# Editing a nanobody against the enamine deaminase RidA

RidA is a bacterial enzyme that clears reactive enamine intermediates. The site considered here combines loops and helices, with several tyrosines and a few charged side chains.

Target sequence: MIKRIVIPPYDQYDLSTFVITNDLVHIGHFGGYGTKEGTLLTTIEEQMEQTLKYLEESLKEIDMSLQNIVKLTVILKNIEDFHGMHSIWEKNFDKDQYPVRTVITSDFVSDKCLVQVEGTACYK

Starting nanobody: QLQLVESGGGLVQAGGSMRLSCAASGTSDFDLMGWHRQAPGKQRELVAKIFVGDTGYDDSVKGRFTISRDNTKNTVYLQMNSLKVEDTAVYYCAAGFGDTPGFQYWGQGTQVTVSS

In silico complex, binder last:
Amino acid sequence: MIKRIVIPPYDQYDLSTFVITNDLVHIGHFGGYGTKEGTLLTTIEEQMEQTLKYLEESLKEIDMSLQNIVKLTVILKNIEDFHGMHSIWEKNFDKDQYPVRTVITSDFVSDKCLVQVEGTACYK
Amino acid sequence: QLQLVESGGGLVQAGGSMRLSCAASGTSDFDLMGWHRQAPGKQRELVAKIFVGDTGYDDSVKGRFTISRDNTKNTVYLQMNSLKVEDTAVYYCAAGFGDTPGFQYWGQGTQVTVSS
């Protein structure tokens, strides 16, 4: 069974927010360099925190939380931001519930973006 | 604080052309701008968007409408050619950041009426 979930703002694009295959949830990319109030976030710590907040809000739409995440790929614009990103990671995941993590680097379409995440979650 | 101000709407005959403009006031540095429309009794739908130079269009307007942006004026334009009666709607300017959070700010809208 394949179920496609589109949660705003993704209804404005040609892609799904999540795709559910049985109990696995495939998570589309999330970024967070702007707030809902229109403030541009310029540090890795701010963007990582906002990215996880947007992801958590979207997961709630399908009765999940960050604790259901089994794997995240963290995509950084600059590898030098690893420790700043990790400091926010530690605050958002419990020590015995850490997801699998891979960190890679890439350019983004917007030069304002410092970090995105994508990954997989699972229903309990 | 931040305002999106649309201009250029009105009445036009089918087959005609019209250009909409939208200026963003303030100091916001949005990289996503676009146009939506809402016909009576219909849901608001995306018409065109521009994100860091990349453009996207609804299939119903592709080839007839062109979105463009003047970053020096923080202004987005919608050139509408070969207008049809079914293009009649209130057109809304919108702005925001990337895929998340997307469009967050909306103008008040401008009426476009296409008569046959």
């Amino acid at each position: 069974m394949i179920k496609r979930i589109v949660i705003p703002p993704y209804d404005q694009y040609d892609l799904s927010t999540f795709v559910i295959t049985n109990d696995l949830v495939h998570i589309g990319h999330f970024g967070g360099y702007g707030t809902k109030e229109g403030t541009l976030l310029t540090t890795i710590e701010e963007q990582m925190e906002q990215t996880l907040k947007y992801l958590e809000e979207s997961l709630k739409e399908i009765d999940m939380s960050l604790q259901n995440i089994v794997k995240l790929t963290v995509i950084l614009k600059n590898i030098e931001d690893f420790h700043g990103m990790h400091s926010i990671w530690e605050k958002n995941f419990d020590k015995d519930q850490y997801p699998v993590r891979t960190v890679i680097t890439s350019d983004f379409v917007s030069d304002k973006c410092l970090v995105q995440v994508e990954g997989t979650a699972c229903y309990k | 604080q931040l305002q999106l101000v649309e201009s250029g709407g009105g009445l036009v005959q089918a087959g005609g052309s019209m250009r909409l403009s939208c200026a963003a006031s303030g100091t916001s540095d949005f990289d996503l701008m676009g146009w939506h429309r809402q016909a009576p009794g219909k849901q608001r739908e995306l018409v065109a968007k521009i994100f860091v130079g990349d453009t996207g269009y609804d299939d119903s307007v592709k080839g007839r409408f062109t979105i463009s942006r003047d970053n020096t004026k923080n202004t987005v334009y919608l050139q509408m050619n070969s207008l049809k009666v079914e293009d009649t709607a209130v057109y809304y300017c919108a702005a925001g950041f990337g895929d998340t959070p997307g469009f967050q700010y909306w103008g008040q809208g401008t009426q476009v009426t296409v008569s046959s």

All structures and outcomes are computed, with effects on binding estimated from modelled interfaces rather than measured. Numbering runs sequentially along each chain, with no antibody scheme.

At the start, the binder's CDR3 loop lays F97 against target Y33, G34, G38 and L40, and its T100 hydrogen-bonds to target Y10. In CDR1, D29 forms a salt bridge with target K112, while D31 hydrogen-bonds to target Y33 and S110. Each step edits the binder and is compared with the parent sequence, the best design so far.

Step 1. L32Y+D99M+F103Y scores about level with the parent sequence, which stays in place. Binder Y32 gains a hydrogen bond to target Q12, and M99 trades the aspartate's bond to target H29 for packing on Y13. Binder Y103 leaves target Q12 for T35, K36 and Y54. The pose shifts, and gains and losses may cancel.

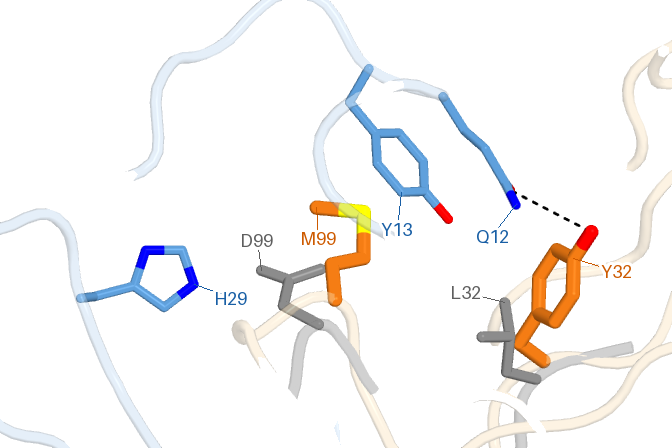
D99M and L32Y near target Q12, Y13 and H29, with old side chains gray, new ones orange and target residues blue. Here and below, any dashes link polar atoms that lie close in one sampled model; some don't hold up in repeat predictions, and the text doesn't count them.

Step 2. F97E+T100S+G102N scores far below the parent sequence. No reliable pose emerges, so the new contacts are unknown. Putting a charge where the binder's F97 ring covered the target's Y33 to L40 loop is a plausible cost, though the edits cannot be separated.

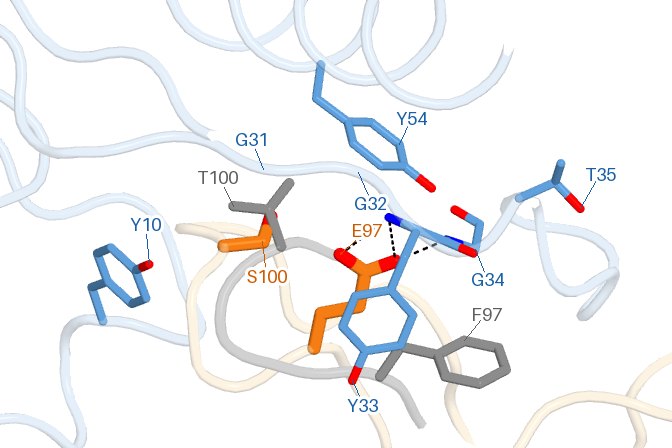
F97E and T100S beside target Y10, Y33, G34 and Y54.

Step 3. F30Y+F97L+T100R is much less likely to bind, by the model, which cannot place this binder with confidence. Leucine lacks the flat face of binder F97, and arginine may fit poorly where binder T100 met target Y10 and Y54. Neither explanation is tested alone.

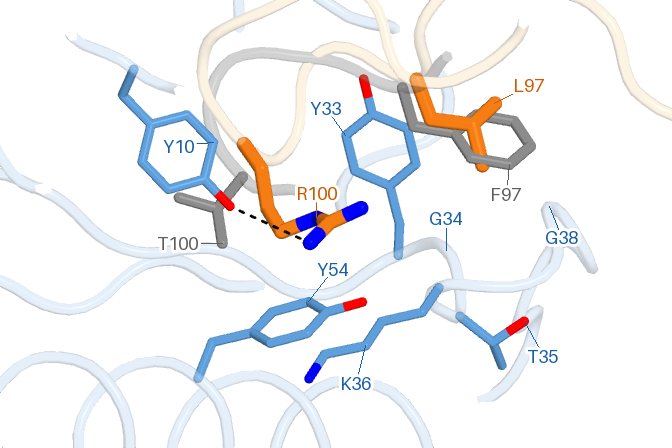
F97L and T100R with target Y10, Y33, G38 and Y54.

Step 4. F51Y+G98N+D99K is predicted to be very harmful, and the binding geometry becomes uncertain. In the parent sequence, the backbone of binder G98 hydrogen-bonds to target Y13 and Y33, and binder D99 bonds to target H29. Restricting that backbone or reversing the neighbouring charge could upset the loop.

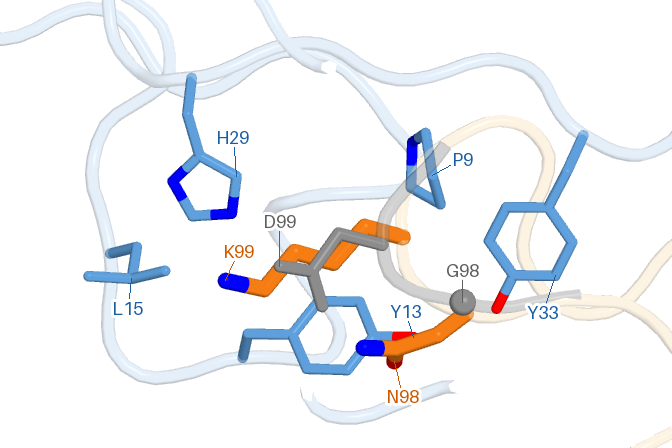
D99K and G98N near target Y13, H29 and Y33.

Step 5. P101A scores above the parent sequence and replaces it. The alanine keeps proline's contact with target Y54 but loses G34. Elsewhere, binder D31 gains a salt bridge to target K112, and the backbone bond to target Y33 passes from binder G98 to F97. Removing the rigid proline ring may let CDR3 settle more comfortably.

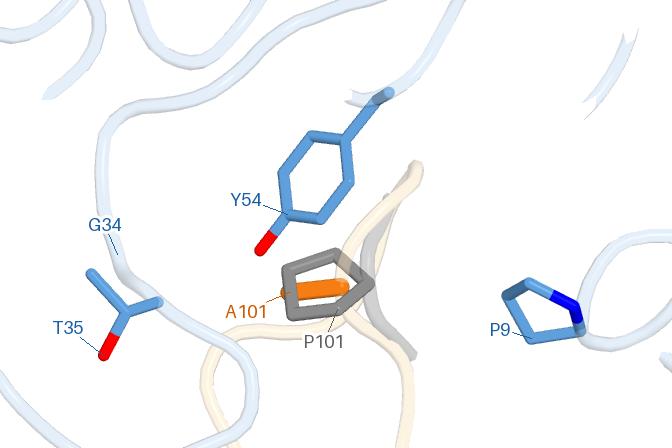
P101A beside target P9, G34, T35 and Y54.

Step 6. D99E is expected to reduce affinity and is dropped. The aspartate hydrogen-bonds to target H29, Q116 and, through its backbone, Y13. The longer glutamate keeps the H29 bond but only packs against Y13. Binder D31 also loses its salt bridge, and F97 its backbone bond, suggesting that the extra length disturbs other contacts in this version of the loop.

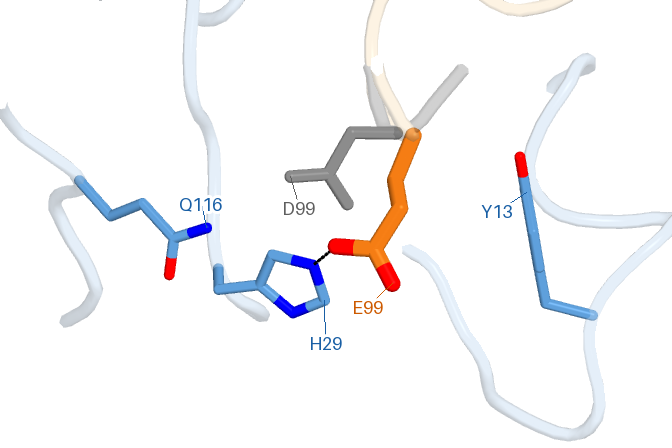
D99E with target Y13, H29 and Q116.

Step 7. F97Y+T100M+Q104A is predicted to be helpful and becomes the parent sequence. Binder Y97 retains the phenylalanine's contacts and also reaches target K112. Binder M100 gives up threonine's hydrogen bonds and lies against target P9, Y10, F30 and Y54, a ring-rich patch that should suit a flexible, nonpolar side chain. Binder A104 largely lets go of target K36. The gain belongs to the group.

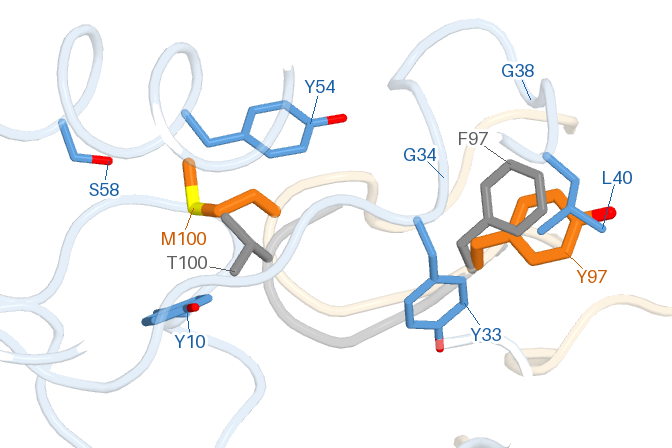
F97Y and T100M among target Y10, Y33, L40 and Y54.

Step 8. D29S is predicted to be harmless, with no clear benefit, so the parent sequence keeps D29. Serine loses the salt bridge and packing with target K112 but preserves the backbone hydrogen bond. This charge seems dispensable, perhaps because binder D31 also pairs with that lysine.

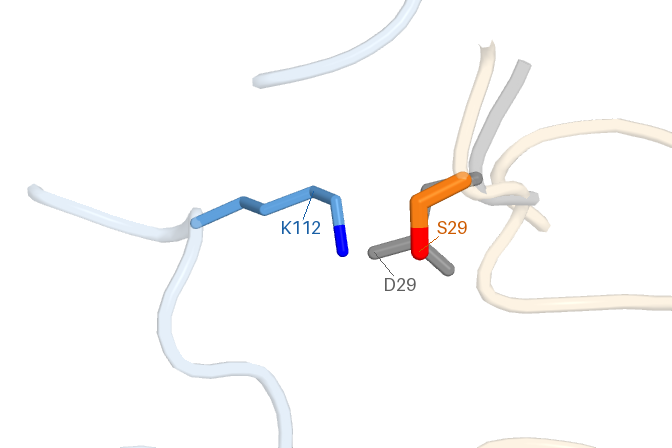
D29S next to target K112.

Step 9. Y97F+M100T scores below the parent sequence. Binder F97 covers the same target residues but lacks the backbone bond to Y33, while T100 recovers hydrogen bonds to target Y10 and G31 and loses P9. Since Q104A remains, this reversal suggests that binder Y97, M100 or both contribute to the gain in step 7.

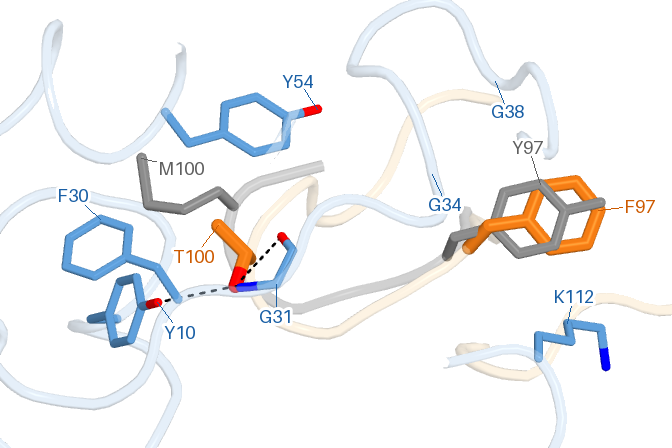
Y97F and M100T with target Y10, F30, Y54 and K112.

Step 10. D31S+M100Y+A101H is expected to reduce affinity sharply, and it yields no trustworthy complex. Serine removes the charge that binder D31 offers target K112. The new rings might also crowd the area around target Y10, G34 and Y54, but without a pose the cause stays open.

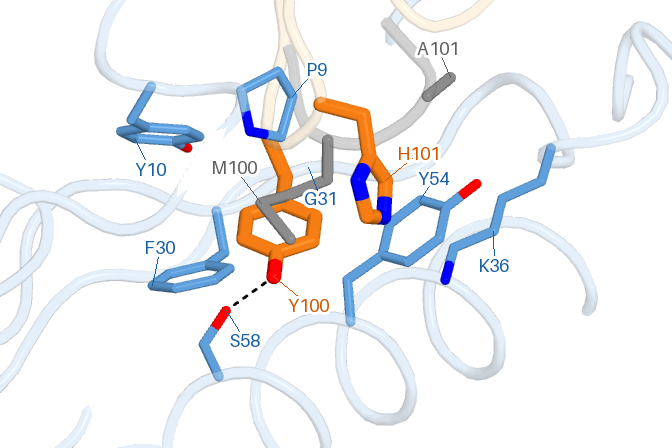
M100Y and A101H near target Y10, F30, K36 and Y54.

Step 11. D31A scores far below the parent sequence. Alanine cannot make the aspartate's hydrogen bonds to target Y33 and S110 or its salt bridge to K112, and it merely grazes S110. The pose shifts, and binder D29 and Y97 lose their backbone bonds to target K112 and Y33. This single edit points to binder D31 as an anchor.

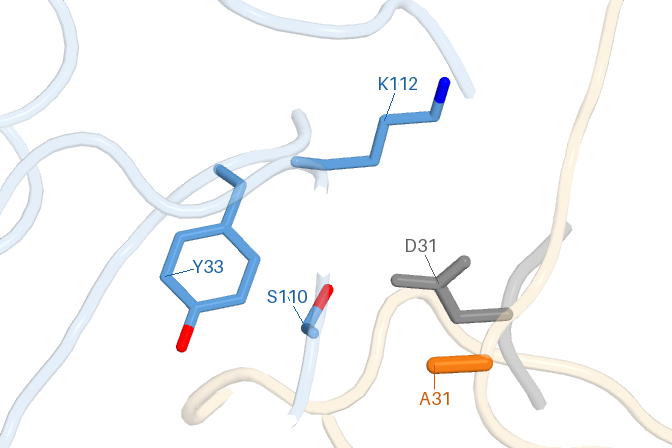
D31A beside target Y33, S110 and K112.

Step 12. With Y97F+G102P+Y105N, the design is less likely to bind, by the model. Binder P102 rests on target P9, but F97 lacks the backbone bond to target Y33. The short N105 loses the tyrosine's bond to the target's E37 backbone and its packing on G38. These losses may together outweigh the added contact.

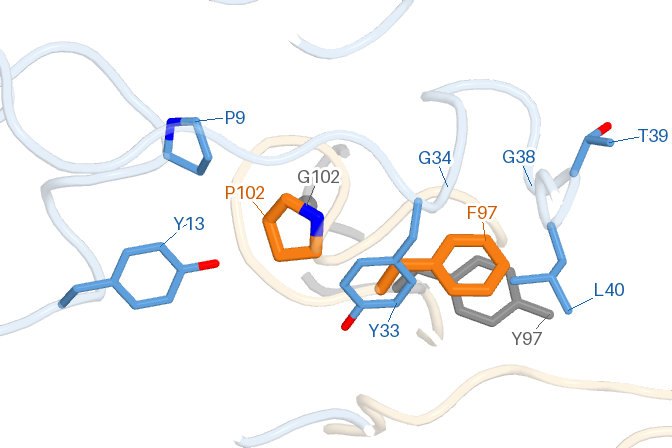
Y97F and G102P with target P9, Y13, Y33 and L40.

Step 13. F30I+Y97A is predicted to be harmful. Binder Y97 spans target Y33, G34, G38, T39, L40 and K112, whereas alanine reaches only G34. That lost surface is a likely cost, although the edit at binder position 30 could matter too, despite little target contact before or after.

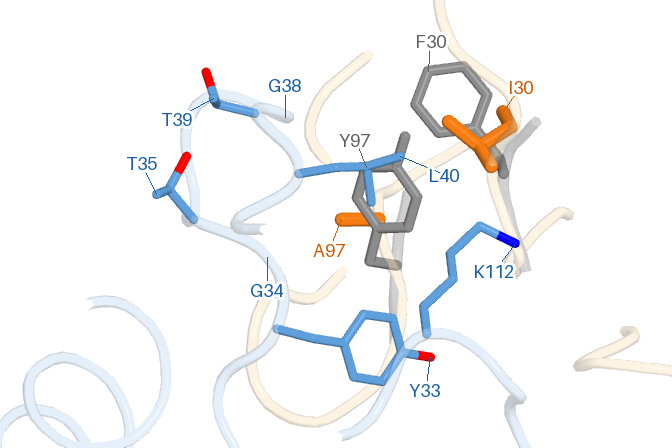
Y97A and F30I near target Y33, G34, G38 and L40.

Step 14. D31L+Y97R scores far below the parent sequence. Binder L31 leans on target V109 and S110 but cannot reproduce the aspartate's polar bonds. Binder R97 holds the backbone bond to target Y33 while losing the ring's broad packing. The pair also removes a negative charge and adds a positive one, which probably suits target K112 poorly.

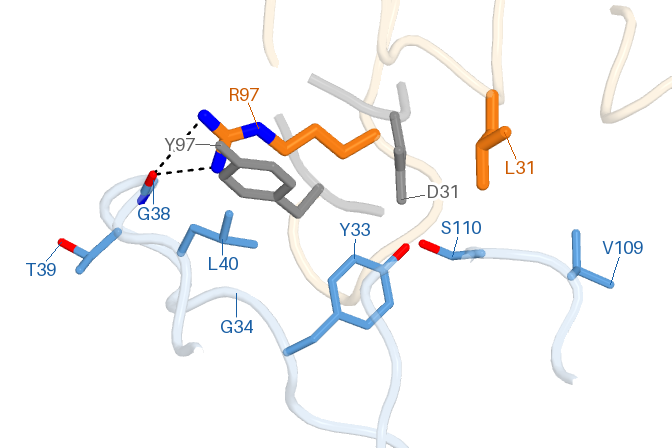
Y97R and D31L with target Y33, L40, V109 and S110.

Step 15. Y97Q+A101Q+G102I is expected to reduce affinity. Binder Q97 keeps part of the tyrosine's footprint but loses target G34, T39 and the bond to Y33. Binder Q101 turns from target G34 and T35 to P9 and Y13, while I102 meets target K36 and Y54. CDR3 appears to rearrange into a less favorable fit.

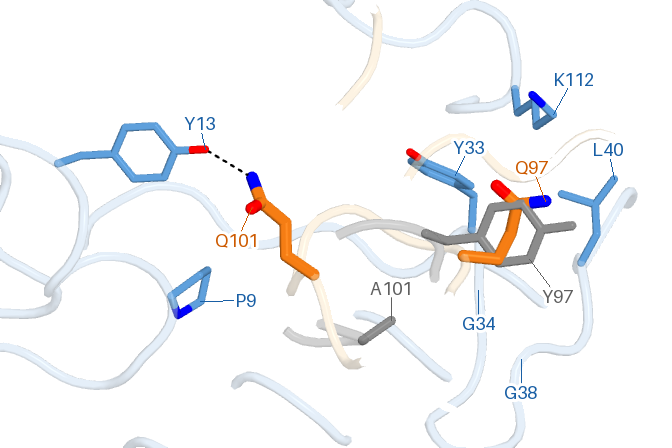
Y97Q and A101Q among target P9, Y13, Y33 and K112.

Step 16. T55P+D99E is expected to enhance affinity, and both edits enter the parent sequence. Binder E99 keeps the backbone bond to target Y13 and adds packing and a hydrogen bond with H29, restoring a bond lost in step 7. Binder position 55 makes no lasting target contact either way. D99E alone scores lower in step 6, so the difference may come from the altered CDR3 or an indirect effect of the proline.

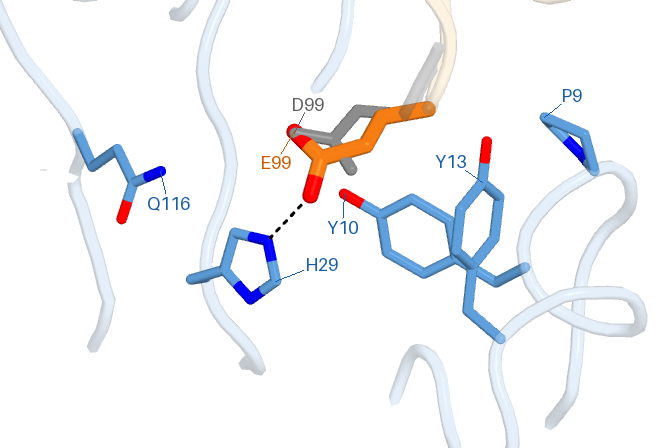
D99E beside target Y10, Y13, H29 and Q116.

Step 17. F30G makes the design far less likely to bind, by the model. Binder F30 only brushes target G38, and glycine only skims Y33, V109 and S110, so direct contacts do not explain the drop. Its neighbour D29 loses its hold on target K112, suggesting that the phenylalanine helps maintain the shape of CDR1.

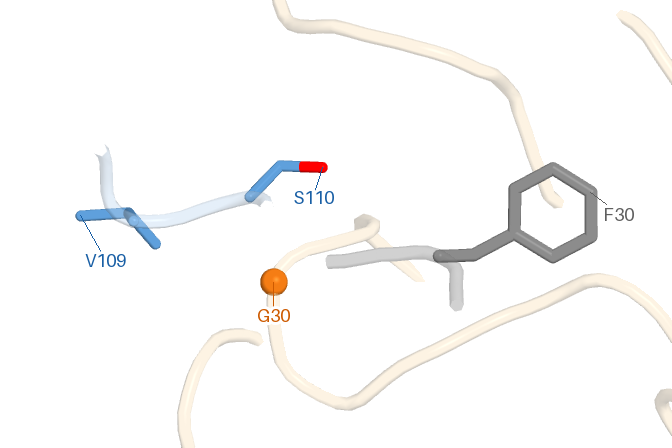
F30G near target V109 and S110, with the old binder laid onto the new pose.

Step 18. A101R is predicted to be very harmful. Alanine sits against target G34 and T35, whereas arginine reaches Y54 and brings its positive charge close to target K36. Binder D31 loses its salt bridge, and Y97 its backbone bond to target Y33. Both repulsion and bulk probably play a part.

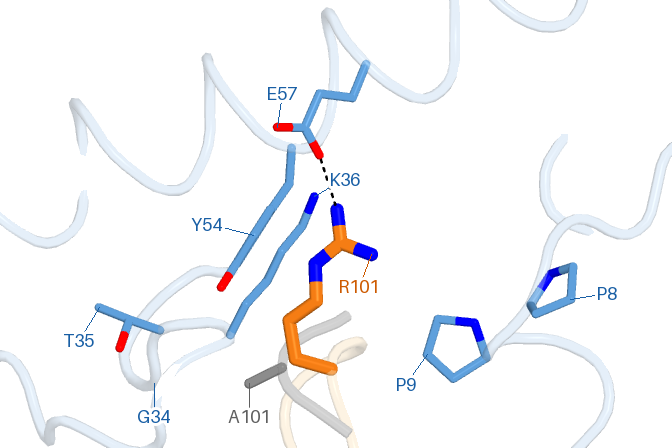
A101R with target G34, T35, K36 and Y54.

The best design overall comes from step 16 and carries T55P+F97Y+D99E+T100M+P101A+Q104A. It scores far above the starting nanobody, and its interface is predicted with confidence.

Final sequence: QLQLVESGGGLVQAGGSMRLSCAASGTSDFDLMGWHRQAPGKQRELVAKIFVGDPGYDDSVKGRFTISRDNTKNTVYLQMNSLKVEDTAVYYCAAGYGEMAGFAYWGQGTQVTVSS

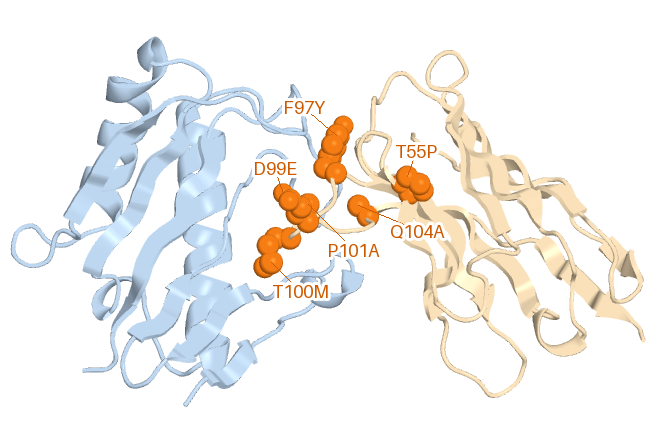
The whole final complex, with the target pale blue, the binder pale orange and side chains that differ from the start as orange spheres.

For this target, the predictions favor a polar anchor alongside broad aromatic packing. Aspartate at binder position 31 ties together target Y33, S110 and K112, and an aromatic residue at 97, preferably tyrosine, covers the target's Y33 to L40 loop. Methionine at binder position 100 suits target Y10, F30 and Y54, though its benefit is never separated from that of Y97. Binder position 101 does best with small, neutral alanine, and position 30 with its phenylalanine intact. Glutamate at binder position 99 can engage target H29, but its value appears to depend on the surrounding sequence, while the charge at 29 looks optional.

The clearest things to avoid, by these predictions, are stripping the binder's acid at 31, putting glycine at 30 and placing a large positive side chain at 101 near target K36. Every design without an aromatic ring at binder position 97 also scores lower, although each carries other edits as well.